# A two-helix minibinder against a Markadamsvirinae dihydrofolate reductase

A methionine marks this site on dihydrofolate reductase from an unclassified Markadamsvirinae virus. It sits in a loop just ahead of two prolines, next to a helix bearing acidic side chains.

Target sequence: MIVGLYAVGQNGEFGLNGRLPWGSFPEELAAFNDILESNKGYHILVGYKTWSTLPTSVKKRLAGLKYSILVYAERKTRELLELSKLPNVTVITKLDYSLKDFLKDSLALVIGGASLLEECLDQGILDGCYISTVVNKDPGRIGFECDTALLPPLWDEIHMPPATVFVVASGENENLSFVQEYHYFGTV

Starting binder sequence: NQEQKEIVAQIKQLRKDFHAENADLYAEYRANYGDAELREELADIGVDYYEQMNDLKEQLKDAYQ

All structures and outcomes here are computational predictions, untested by experiment. Each trial modifies the reference, the top-ranked design at that point, and is compared with it. Residues numbered up to 65 are the binder's; higher numbers are the target's.

## Helix 1 and the tip of helix 2

Trial 1, p.Ile11Leu in helix 1, is predicted to be neutral. Isoleucine only grazes target Leu121, Asp122 and Gly124, and leucine grazes the latter two. Exchanging similar hydrophobic side chains at such a peripheral spot probably matters little, and Ile11 stays.

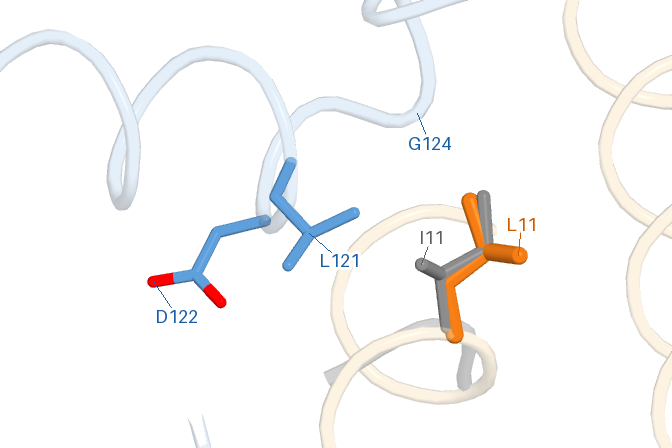
The p.Ile11Leu substitution near Leu121, Asp122 and Gly124, with the old side chain gray, the new one orange and target residues blue. The close-ups each come from a single predicted structure, whose polar contacts are dashed; the text goes by what most predictions agree on, which may be fewer bonds.

Trial 2 makes p.Tyr26Ile, further along helix 1, and predicted affinity decreases. The tyrosine lies against target Asp156 and Met160, whereas isoleucine keeps no consistent contact. The shorter, branched side chain seems unable to span the gap, and Tyr26 is retained.

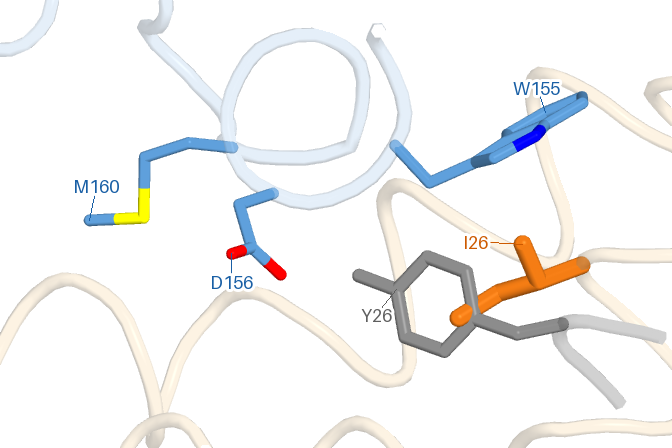
The p.Tyr26Ile substitution with target Trp155, Asp156 and Met160.

Trial 3, p.Tyr64His at the tip of helix 2, ranks higher. Both rings rest against target Tyr97, Ser98 and Asp101, but histidine also hydrogen-bonds to Asp101, a plausible source of the gain. This design becomes the reference.

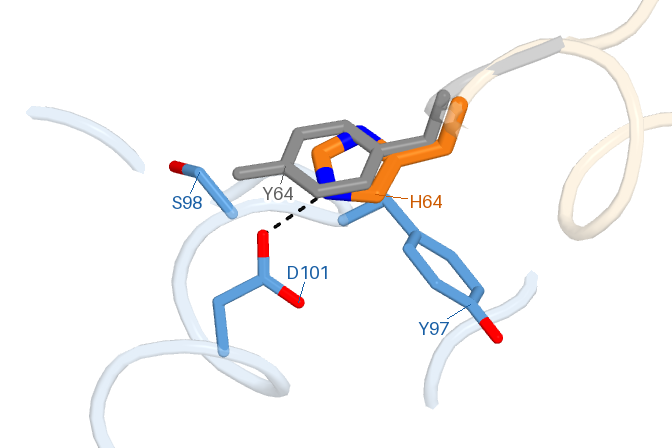
The p.Tyr64His substitution with target Tyr97, Ser98 and Asp101.

In trial 4, p.Arg15Glu in helix 1 is predicted to be strongly deleterious. The arginine forms salt bridges with target Glu118, Asp122 and Glu157 and touches Leu121. With glutamate, the binder cannot be placed reliably, probably because a negative charge now faces an acidic cluster. Arg15 stays.

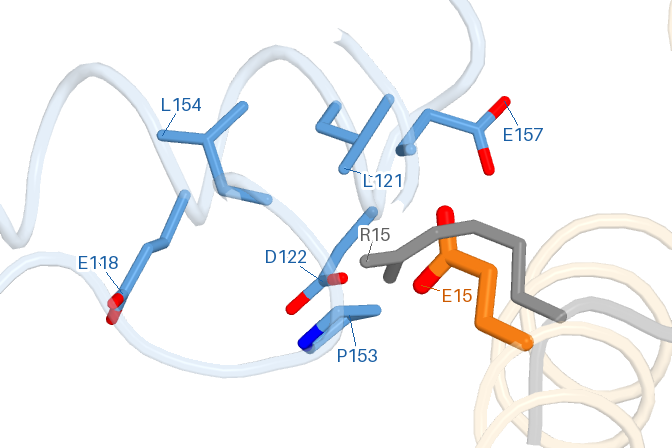
The p.Arg15Glu substitution among target Glu118, Leu121, Asp122, Pro153, Leu154 and Glu157.

## The methionine–proline loop and its surroundings

With p.Leu42Ala in helix 2, trial 5 increases predicted affinity. Alanine still touches target Pro161, as leucine does. Binder Tyr29 and Ala43 now reach that proline too, and Tyr29 hydrogen-bonds to the His159 backbone. Although some contacts elsewhere lapse, the smaller side chain may let the loop settle closer. Ala42 enters the reference.

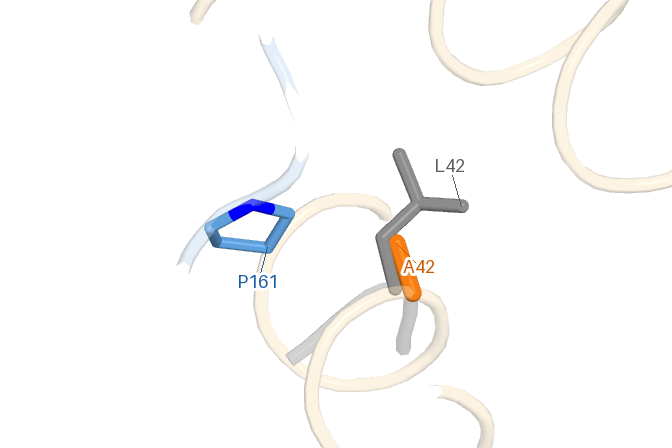
The p.Leu42Ala substitution beside target Pro161.

Trial 6 applies p.Ile11Leu to this reference, and the rank is essentially unchanged. Isoleucine here rests against target Asp122, while leucine only brushes Asp122, Gln123 and Gly124. The position again appears tolerant of this exchange, and Ile11 remains.

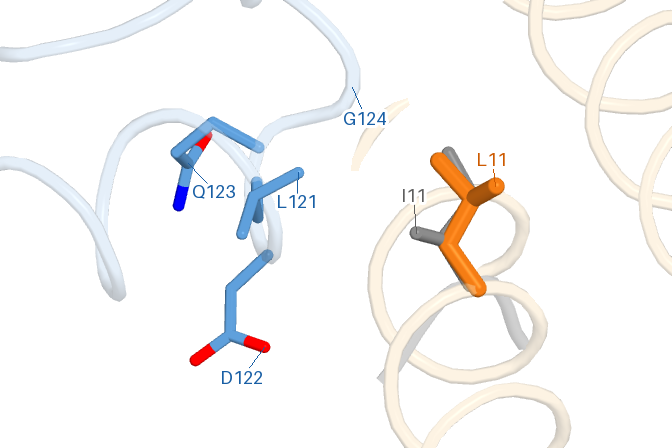
The p.Ile11Leu substitution with target Leu121, Asp122, Gln123 and Gly124.

Trial 7 combines p.Ala42Leu, p.Tyr50Phe and p.His64Tyr, all in helix 2, and ranks lower. Phe50 keeps the tyrosine's contacts with target Met160 and Pro162 and adds Phe185. However, Tyr64 lacks the hydrogen bond to Asp101, and although Leu42 still meets Pro161, Tyr29 and Ala43 lose their recent contacts with the loop. Undoing two earlier gains is a likely cause, but the effect of Phe50 cannot be separated. None is kept.

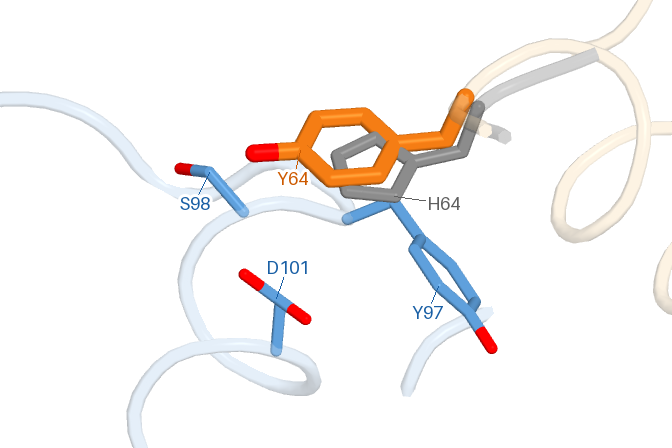
The p.His64Tyr substitution with target Tyr97, Ser98 and Asp101.

Trial 8 brings together p.His19Phe and p.Tyr26Leu in helix 1 and p.Gly46Ser in helix 2; predicted affinity decreases sharply. His19 touches target Pro153 and hydrogen-bonds to Glu157, while phenylalanine, unable to make that bond, lies against Asp156 and Met160. Leu26 loses Asp156 and only skims Met160. Ser46, like glycine, has marginal contact with the loop. Binder Arg15 also loses its salt bridge to Glu118. No single substitution can be blamed, and all are dropped.

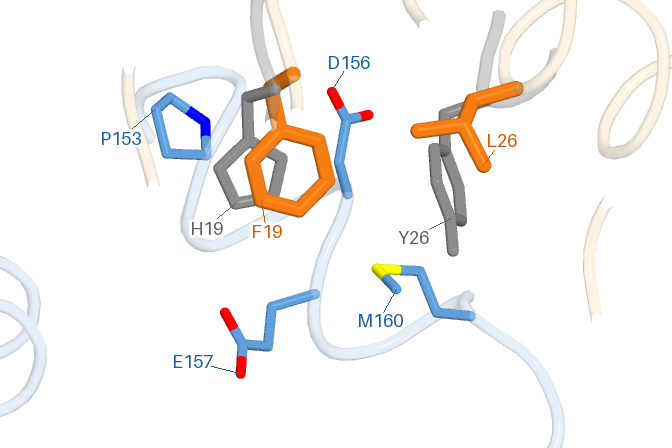
The p.His19Phe and p.Tyr26Leu substitutions with target Pro153, Asp156, Glu157 and Met160.

## The Tyr97 edge and the Asp156–Met160 surface

Trial 9, p.Leu60Ile late in helix 2, is predicted to be deleterious. Both side chains contact target Tyr97, so the contacts do not explain the result. Branching close to the backbone may suit this helical position less well. Leu60 stays.

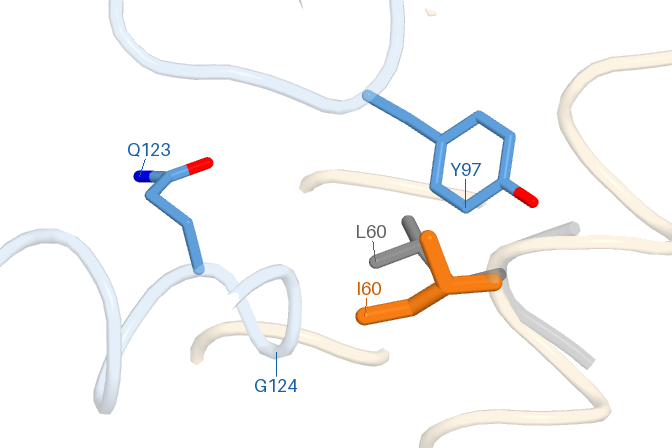
The p.Leu60Ile substitution with target Tyr97, Gln123 and Gly124.

Trial 10 introduces p.Tyr26Phe, p.Tyr50His and p.His64Tyr, a set predicted to be strongly beneficial. Phe26 preserves the contacts with target Asp156 and Met160. His50 keeps Pro162 but leaves Met160, and Tyr64 keeps its neighbors without the hydrogen bond to Asp101. Binder Tyr29 gains contact with Trp155 and His159, and Arg30 with Asp156, while Tyr29 and Ala42 leave Pro161 and Tyr33 loses its hydrogen bond to Glu181. Helix 1 may be better seated, but the credit belongs to the set, which all passes into the reference.

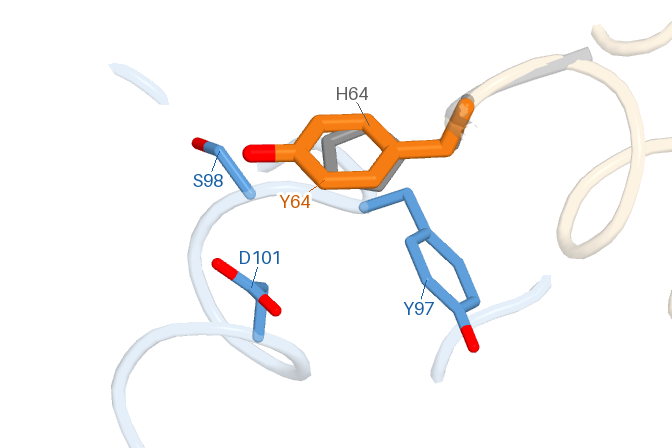
The p.His64Tyr substitution beside target Tyr97, Ser98 and Asp101.

In trial 11, p.Phe26Leu ranks far lower. Leucine reaches target Asp156 but loses Met160, and binder Tyr29 and Arg30 give up their newly gained contacts. A flat ring, a good partner for methionine, appears to support this whole stretch of the interface. Phe26 is retained.

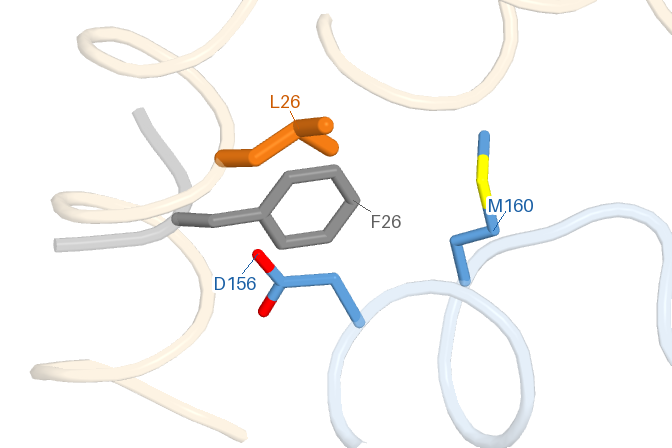
The p.Phe26Leu substitution with target Asp156 and Met160.

Trial 12 makes p.Phe26Arg, and predicted affinity falls steeply. Arginine touches both target Asp156 and Met160, as phenylalanine does, and adds a salt bridge to Asp156. Yet binder Tyr29 loses Trp155 and His159, including the backbone hydrogen bond. Reach and complementary charge apparently cannot replace the ring's shape, so Phe26 stays.

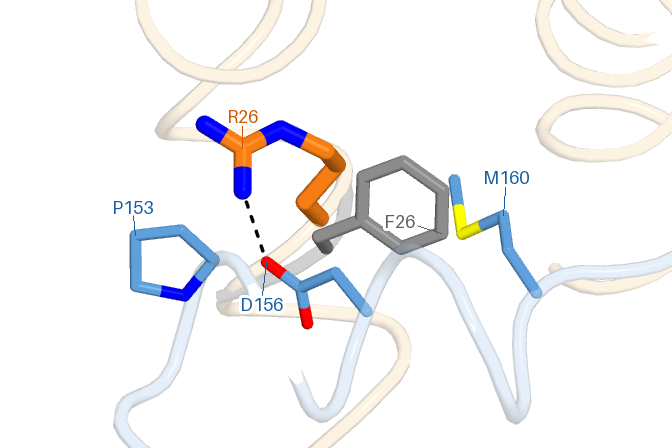
The p.Phe26Arg substitution with target Pro153, Asp156 and Met160.

## Along helix 2

Trial 13, p.Leu60Phe, is predicted to be highly deleterious. Leucine sits against target Tyr97, whereas the phenylalanine variant yields no trustworthy binding arrangement. The ring may be too bulky for this space, and Leu60 remains.

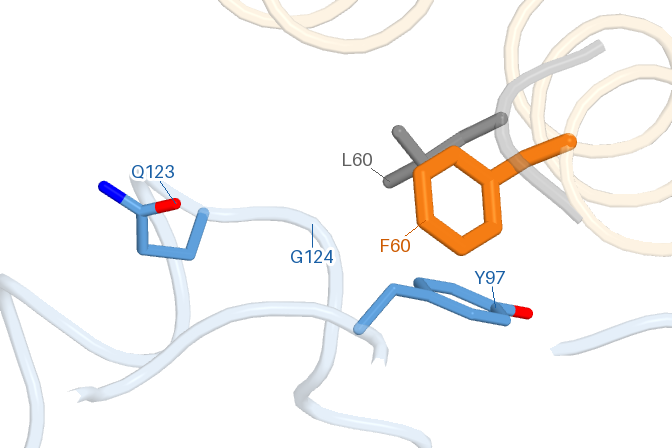
The p.Leu60Phe substitution with target Tyr97, Gln123 and Gly124.

For trial 14, p.Arg39Phe early in helix 2, the rank drops a long way. Both side chains touch target Pro161, but only arginine forms a salt bridge with Glu181. Binder Tyr33 picks up a hydrogen bond to that glutamate while losing Thr133, which seems poor compensation for the ion pair. Arg39 stays.

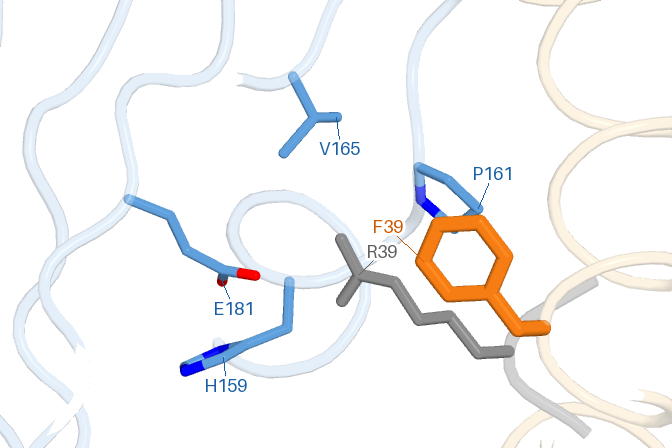
The p.Arg39Phe substitution with target His159, Pro161, Val165 and Glu181.

Trial 15 combines p.Val8Ser in helix 1 with p.Ala43Gly and p.Leu60Gly, and predicted affinity decreases greatly. Ser8 hydrogen-bonds to target Gln123 and the Asp122 backbone, where valine makes only glancing contact. Gly43 retains little of alanine's contact with Pro161, and Gly60 loses Tyr97. Lost hydrophobic surface and glycine's tendency to loosen helices could both contribute, though neither is isolated. The reference is unchanged.

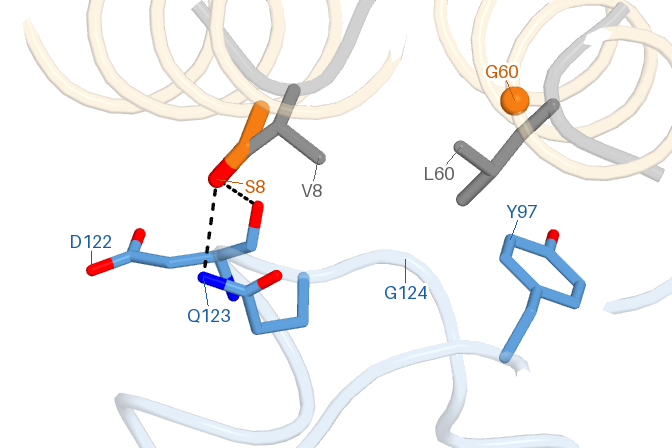
The p.Val8Ser and p.Leu60Gly substitutions with target Tyr97, Asp122, Gln123 and Gly124.

## The resulting interface

The best design overall comes from trial 10 and differs from the start by p.Tyr26Phe, p.Leu42Ala and p.Tyr50His. It ranks far above the starting binder, and its interface is predicted with confidence.

Final binder sequence: NQEQKEIVAQIKQLRKDFHAENADLFAEYRANYGDAELREEAADIGVDYHEQMNDLKEQLKDAYQ

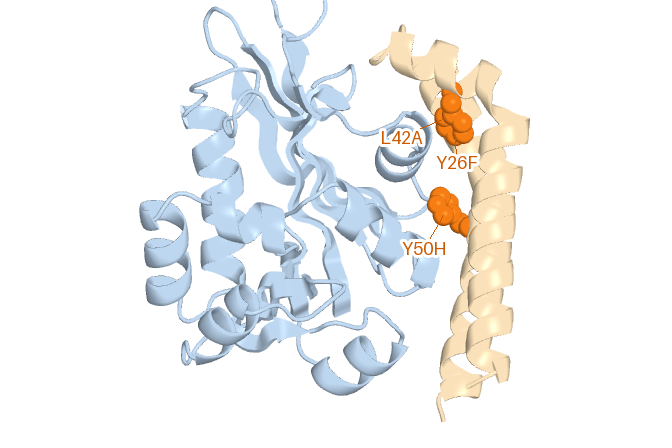
The final complex, with the target pale blue, the binder pale orange and side chains that differ from the start as orange spheres.

The predictions favor arginine at binder position 15, facing target Glu118, Asp122 and Glu157, and at position 39, facing Glu181. They favor an aromatic ring at 26, against Asp156 and Met160, and leucine at 60, against Tyr97. Near Pro161, alanine at 42 is preferred to leucine.

Binder His19, Tyr29, Arg30, Tyr33 and Tyr49 supply further packing and polar contacts along the target's Pro152–Met160 stretch, though none is tested alone. His50 is supported only as part of a set. Position 64 accommodates either histidine or tyrosine, and position 11 either isoleucine or leucine.

The predictions argue against an acidic residue at 15, aliphatic side chains or arginine at 26, phenylalanine at 39, and isoleucine or phenylalanine at 60. Glycines in helix 2 are also suspect, on combined evidence only. An added salt bridge or hydrogen bond is no assurance of higher predicted affinity when nearby packing is lost.